The target is a type II toxin-antitoxin system PemK/MazF family toxin from Nitrobacteraceae.

Target sequence: MRAGDYVRCNFPFREVAGPGPSAHIVICIGTGRVADRAYAVVVYTSSRVSFEGSRRPRQQLYVDQPQAGLLGQKKPFVIDASRVARLPINRDYFPDLRDGSVPTRGQDPRCARAVVDRIRDLIAEGFVVVPVDLTTPPKSSG

Starting binder: MTEIQKKVKEELRNFADSLFKKAEREAKEKGGDEDEFFFLFLALYAENKEKYRELLKKYQKEFAKKQ

The predicted pose of the binder on its target:
Amino acid sequence: MRAGDYVRCNFPFREVAGPGPSAHIVICIGTGRVADRAYAVVVYTSSRVSFEGSRRPRQQLYVDQPQAGLLGQKKPFVIDASRVARLPINRDYFPDLRDGSVPTRGQDPRCARAVVDRIRDLIAEGFVVVPVDLTTPPKSSG
Amino acid sequence: MTEIQKKVKEELRNFADSLFKKAEREAKEKGGDEDEFFFLFLALYAENKEKYRELLKKYQKEFAKKQ
Repeated sequence: MRAGDYVRCNFPFREVAGPGPSAHIVICIGTGRVADRAYAVVVYTSSRVSFEGSRRPRQQLYVDQPQAGLLGQKKPFVIDASRVARLPINRDYFPDLRDGSVPTRGQDPRCARAVVDRIRDLIAEGFVVVPVDLTTPPKSSG
Repeated sequence: MTEIQKKVKEELRNFADSLFKKAEREAKEKGGDEDEFFFLFLALYAENKEKYRELLKKYQKEFAKKQ
């Protein structure tokens, strides 16, 4: 898994610790290791595209229909740059993980870079971005 | 925009830019690539959450008074 990969992920809900109840497509924007465990930084995507007016939420990056089509999607979608998680690369969070590799649903490195730049700008402009960060090991499994 | 509002906005921008620059340096020292850079940025951002909250409160106070 590398930046630009679209993968299925049990992306956590804000109010629930741990993997979400169903898989969603996310875009990877980075990877790293903490204490010899591999982690990915992923950002939530949604098929709920607002068609209202000129006020698209500034945390959303719009993927239009031609670009979505290159990824095998029939409709446009958004990337929510405010929904960021650092997750262990394991089957709890990446259900398609096989032989140390997570199959991609598409690749768009330029989009991953745009998401990174958007997150920086959101933080710099006072938009609250609170990542779900699971790289701090739980001291005891509860 | 008032002088206070300009200063608060600049402080918030400097906070974000300084973390980016620090992540760049750490990734370069490790010989890391672009994937490692952003991973380190998020770690630094999380470690500095209290300072960000202080700046954000200051920003919200100054900009919420007069819209």

All structures and effects described here are computed predictions, not measurements, and real binding may differ.

The first round combines F39V and Y45T, and is predicted to weaken binding greatly. In the starting binder, Phe39 rests on the target's strands around Thr31, Tyr39 and Arg86, while Tyr45 covers target Ile123, Val129 and Pro131. The variant cannot be placed reliably, perhaps because two broad contacts shrink at once. The start remains the parent sequence.

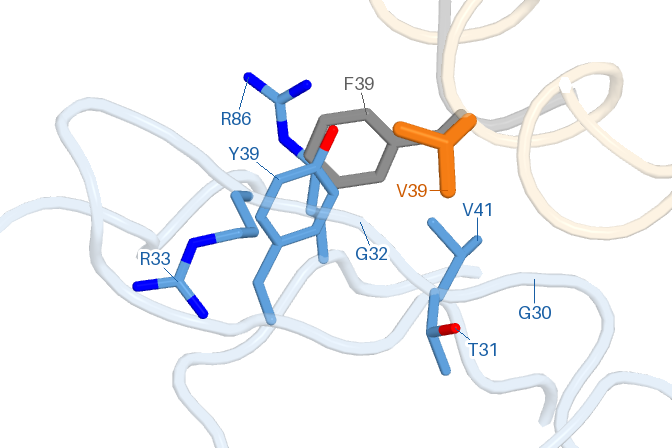
F39V by target Thr31, Tyr39 and Arg86, with the old side chain gray, the new one orange and target residues blue. The close-ups each come from a single predicted structure, whose polar contacts are dashed; the description keeps to bonds found in a majority of the models.

With R13H and F41W, the predicted effect is negative. The binder's Arg13 forms a salt bridge with target Asp121, and its Phe41 leans on target Ile123. Histidine is shorter and mostly neutral, and tryptophan needs more room, but without a trustworthy model of the complex neither explanation can be checked.

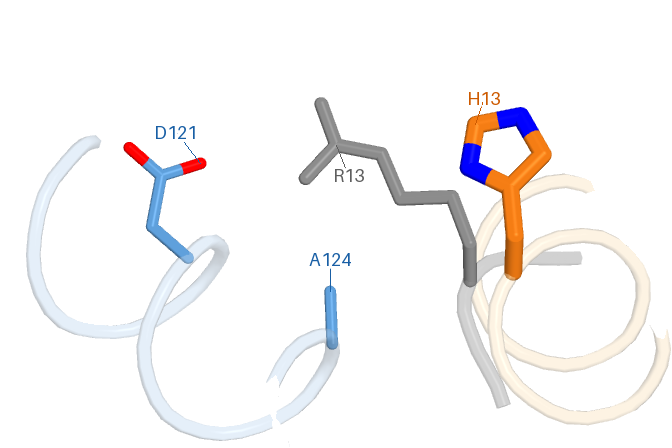
R13H, laid onto the earlier design's pose, near target Asp121 and Ala124.

K49Y is predicted to strengthen binding. Lys49 has no lasting contact with the target, whereas the tyrosine lies against its Val130 and Pro131, and binder Ala46 also gains contact with Pro131. Aromatic rings stack well on proline, so covering this nonpolar loop probably explains the gain. This variant becomes the parent sequence.

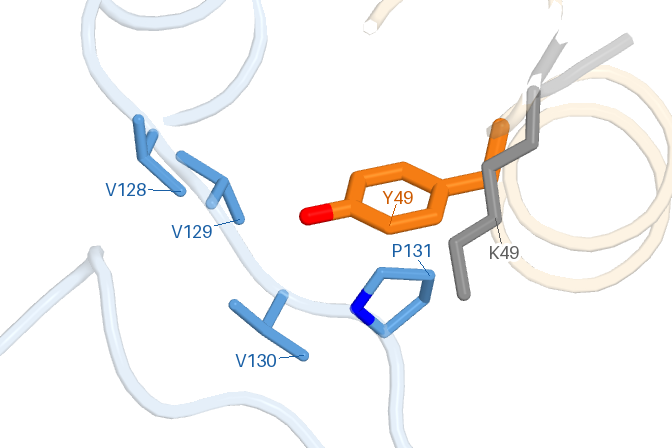
K49Y beside target Val130 and Pro131.

Pairing F38L with Y45W gives a much poorer predicted binder. Leu38 keeps Phe38's contacts with target Ile29 and Val116 but misses Ala3 and Arg113. Trp45 covers the same residues as the tyrosine, without its hydrogen bond to the target's Val129 backbone. Either an underfilled site at 38 or an oversized ring at 45 could be responsible.

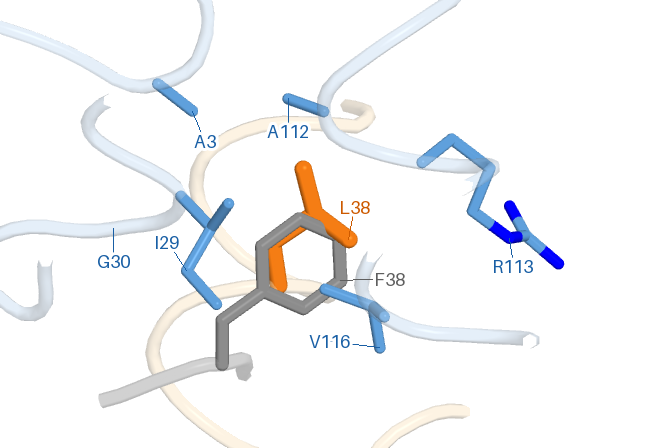
F38L among target Ala3, Ile29, Arg113 and Val116.

The variant carrying R13I and Y45L is predicted to bind worse. Ile13 touches target Ala124 as the arginine does, though it has no charge to offer nearby Asp121. Leu45 retains only target Pro131, giving up Ile123, Val129 and the hydrogen bond. That shortened reach is a plausible cause, but the two mutations cannot be separated.

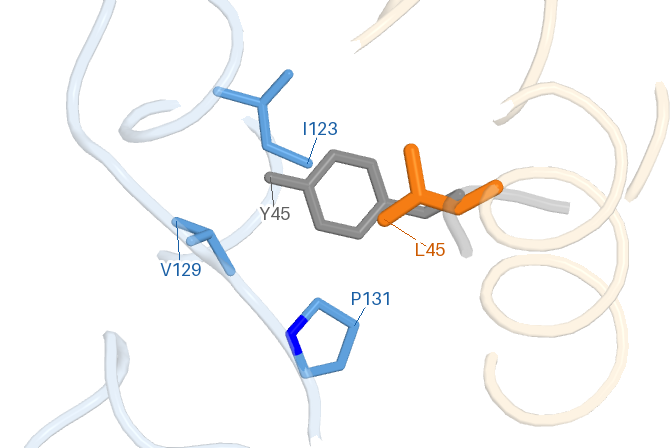
Y45L with target Ile123, Val129 and Pro131.

E34L together with F39K is predicted to weaken binding sharply. The binder's Glu34 pairs with target Arg113, which leucine cannot do, and lysine at 39 would bring a positive charge to a largely nonpolar patch beside target Arg86. Both look unfavorable, although the model finds no dependable arrangement for this variant.

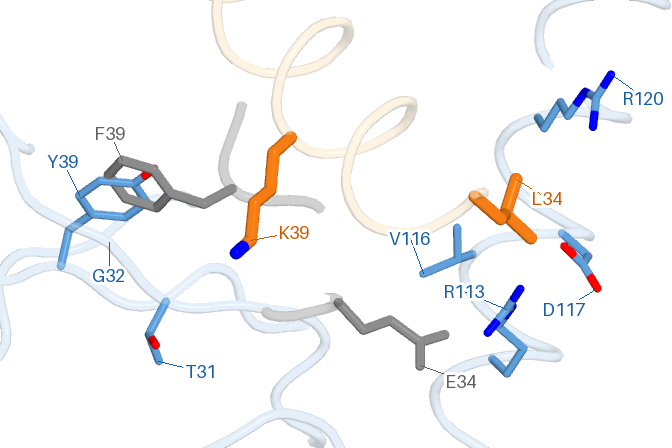
F39K and E34L, with target Thr31, Tyr39 and Arg113.

A46K leaves predicted binding about the same. Lysine touches target Pro131 and Asp133 just as alanine does, and no salt bridge with the aspartate appears. The position seems to have room for a longer side chain without rewarding this one, so the parent sequence keeps Ala46.

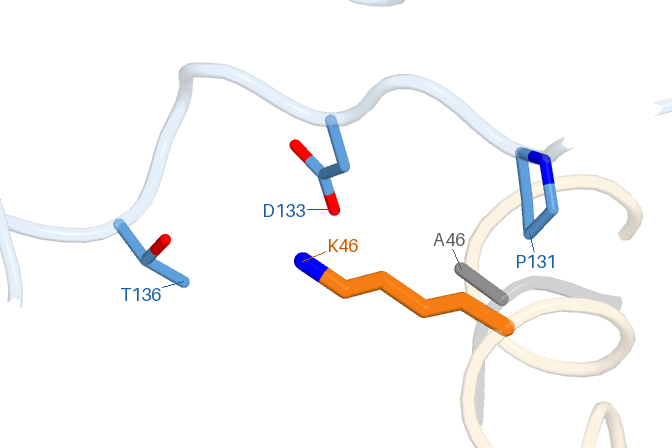
A46K near target Pro131 and Asp133.

For F38I with F41R, the predicted effect is strongly negative, and the binder's placement becomes uncertain. Phe38 normally fits between target Ile29 and Val116, and binder Phe41 meets Ile123 on the target's helix. Replacing these rings with a branched side chain and a charged one may disrupt the nonpolar middle of the interface.

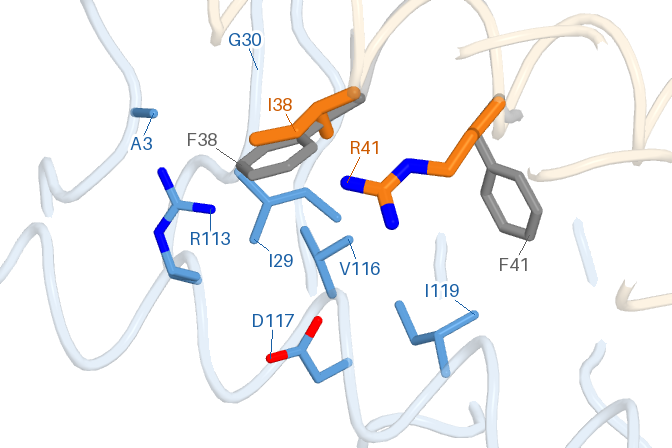
F38I and F41R, with target Ile29, Arg113 and Val116.

Introducing L42F and L56R yields a better predicted binder. Phe42 keeps the leucine's contacts with target Val41, Val84 and Arg86 and extends to Ala85, Pro131 and Asp133, bridging the strands and the loop. Arg56 adds a hydrogen bond to the backbone of target Gly126, which Leu56 merely touches, and reaches Val128. Either could contribute, and both enter the parent sequence.

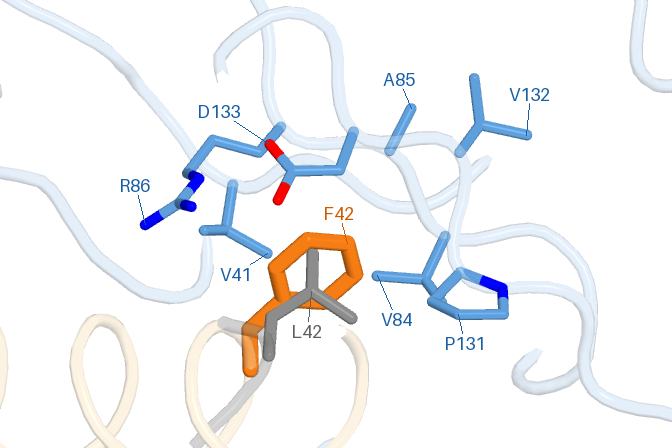
L42F among target Val41, Val84, Arg86 and Pro131.

The next round, L12N with Y49L, is predicted to bind far worse. Asn12 still meets target Ala124, but sets a polar amide against a methyl group that probably suits leucine better. Leu49 holds target Pro131 and loses Val130, and binder Ala46 slips off Pro131, undoing much of the contact that came with the tyrosine.

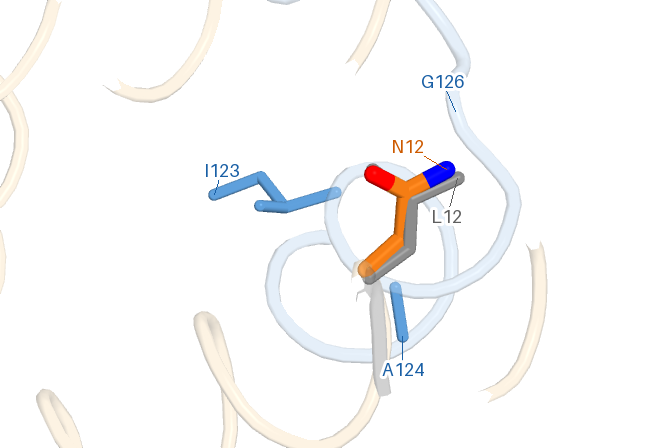
L12N near target Ile123, Ala124 and Gly126.

F20K on its own is predicted to weaken binding. Phe20 lies across Val116 and Arg120 on the target's helix. The lysine loses Val116 and puts its positive charge close to the arginine's, so repulsion and reduced nonpolar contact are the likely costs.

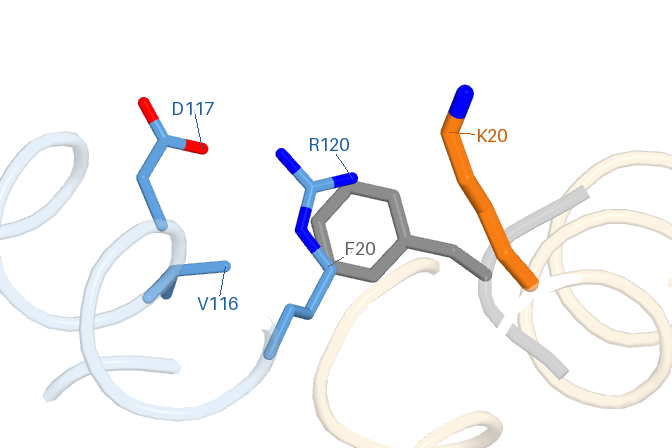
F20K facing target Val116, Asp117 and Arg120.

Y45F makes no appreciable difference to predicted binding. Phenylalanine covers target Ile123, Val129 and Pro131 as tyrosine does, but cannot hydrogen-bond to the Val129 backbone. The hydroxyl therefore looks dispensable, and the lost bond alone is unlikely to explain the earlier results at 45, where ring size and shape may matter more. Tyr45 stays.

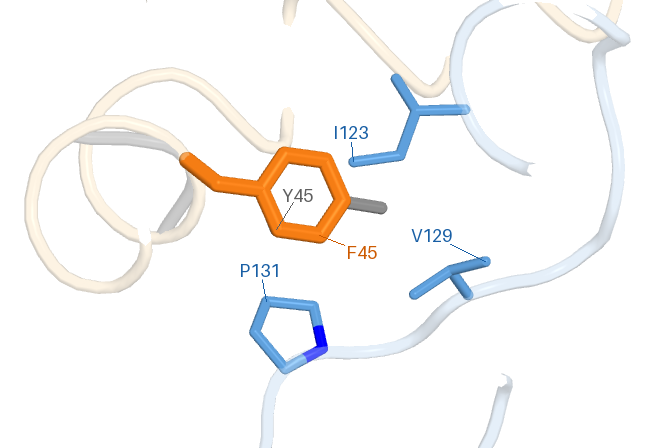
Y45F against target Ile123, Val129 and Pro131.

Y49R and R56A together make a far poorer predicted binder. Arg49, like the original lysine, finds no stable contact, leaving target Val130 and Pro131 without the ring. Ala56 gives up the hydrogen bond to target Gly126 and only grazes Val128. The binder thus loosens its hold on two parts of the same loop, which probably accounts for the drop.

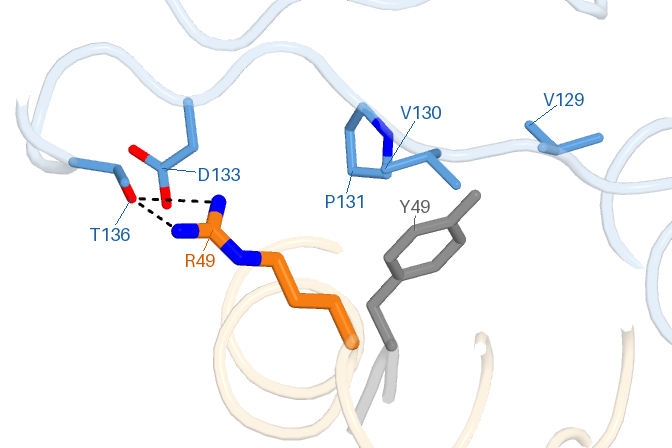
Y49R near target Val130, Pro131 and Asp133.

With A43D and A46Y, predicted binding is essentially unchanged. Asp43 forms a salt bridge with target Arg86, which alanine only brushes, and Tyr46 adds hydrogen bonds to the backbone of target Arg86 and Val132. Binder Phe42 loses Arg86, however, and Phe20 loses target Val116. The gains and losses may cancel, and neither mutation is kept.

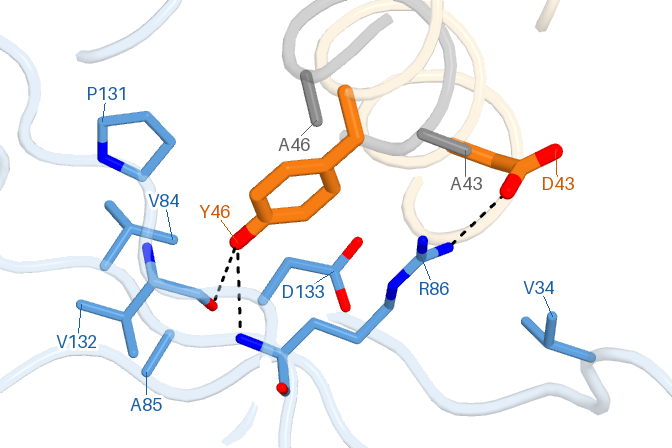
A46Y and A43D around target Arg86, Pro131 and Val132.

F20M with F39I also has a neutral predicted effect. Met20 preserves the contacts with target Val116 and Arg120. Ile39 keeps target Thr31 and Tyr39 and adds Gly30, while losing Gly32, Val34, Val41 and Arg86. A ring is apparently not essential at either position, so the first round's result need not stem from losing Phe39 alone. The parent sequence is unchanged.

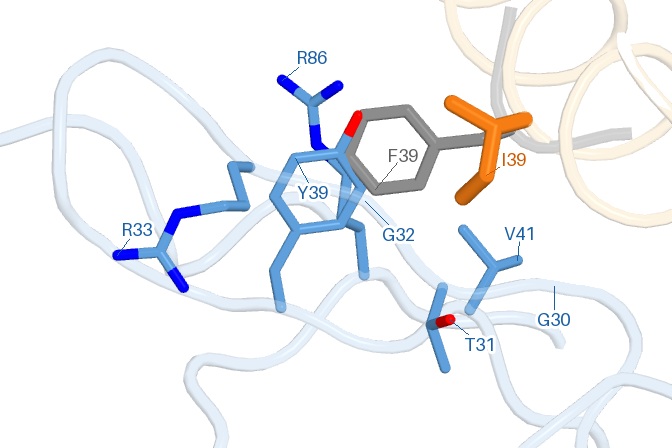
F39I beside target Gly30, Thr31 and Tyr39.

Combining A43P and Y49I is predicted to weaken binding severely. Pro43 makes closer contact with target Arg86 than alanine does, but proline within a helix removes a backbone hydrogen bond and may distort it. Ile49 only skims target Val129 and Pro131, where tyrosine lies firmly on Val130 and Pro131. Both could add to the loss.

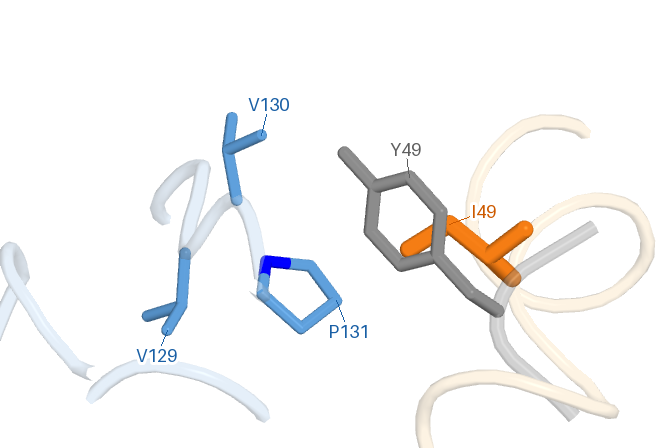
Y49I by target Val129, Val130 and Pro131.

F38H with K66L is predicted to bind much better. His38 retains the phenylalanine's contacts with target Ile29 and Val116, touches Arg113, and adds a hydrogen bond to the Ile29 backbone. Binder Asp17 also gains a salt bridge with target Arg120. Position 66 has no persistent target contact before or after, so the histidine is the likelier cause, though it is not tested alone. Both mutations join the parent sequence.

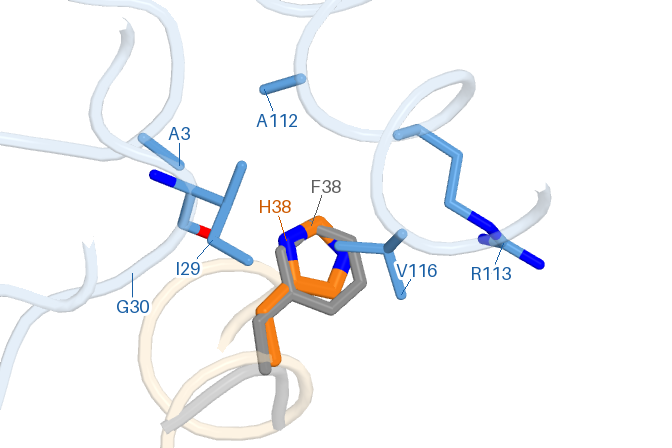
F38H among target Ile29, Arg113 and Val116.

For L12E plus F42H, the predicted effect is heavily negative. Glu12 keeps target Gly126 but loses Ala124, and neighboring binder Arg13 loses its salt bridge with target Asp121. His42 gains a hydrogen bond to the target's Val132 backbone while giving up Ala85 and Asp133. Polar groups may be costly at these sites, where the parent sequence has nonpolar side chains.

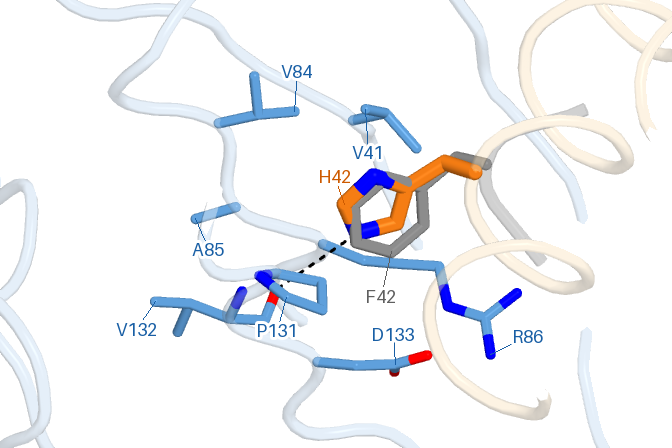
F42H with target Val41, Val84, Pro131 and Val132.

The F20W and A43S variant is a poorer predicted binder. Trp20 adds target Val116 to the existing contact with Arg120, and Ser43 hydrogen-bonds to target Arg86, so the local changes do not explain the result. Elsewhere, binder His38 loses its packing against target Ile29, and binder Phe41 shifts from Val116 to Ile123, hinting that the larger ring may displace its neighbors.

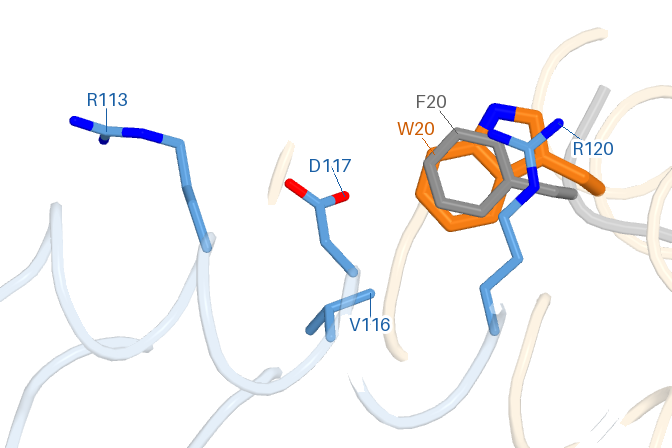
F20W near target Val116 and Arg120.

The best design overall carries F38H, L42F, K49Y, L56R and K66L. It is predicted to bind far better than the start, and its interface is modelled with confidence.

Final binder: MTEIQKKVKEELRNFADSLFKKAEREAKEKGGDEDEFHFLFFALYAENYEKYRELRKKYQKEFAKLQ

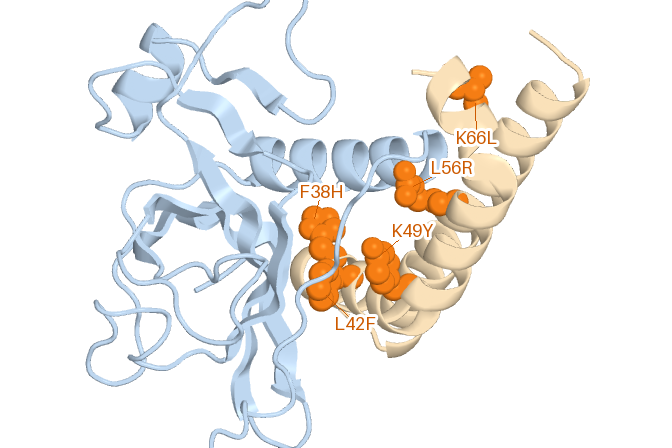
The final complex, with the target pale blue, the binder pale orange and side chains that differ from the start as orange spheres.

The predictions favor a binder whose second helix lays a row of rings across the target's strands and the loop from Gly126 to Asp133. On the binder, that means histidine at 38, reaching the backbone of target Ile29, and a large nonpolar residue at 39, either phenylalanine or apparently isoleucine. Phenylalanine suits 41 and 42, and tyrosine or phenylalanine suits 45. Tyrosine at 49, over target Val130 and Pro131, is the one gain traced to a single mutation. Arginine at 56 adds a backbone hydrogen bond at the edge.

Along the target's helix, the favored design keeps leucine at binder position 12 and phenylalanine at 20, where methionine also seems tolerated. Binder Arg13, Asp17 and Glu34 pair with target Asp121, Arg120 and Arg113, respectively. Extra polar contacts from binder positions 43 and 46 bring no predicted benefit.

The predictions argue against lysine at binder position 20, next to target Arg120. With less certainty, since these mutations come in pairs, they also disfavor polar residues at 12 and 42, positive charges at 39 and 41, aliphatic replacements for the rings at 38, 45 and 49, tryptophan at 20, 41 or 45, and proline within the second helix.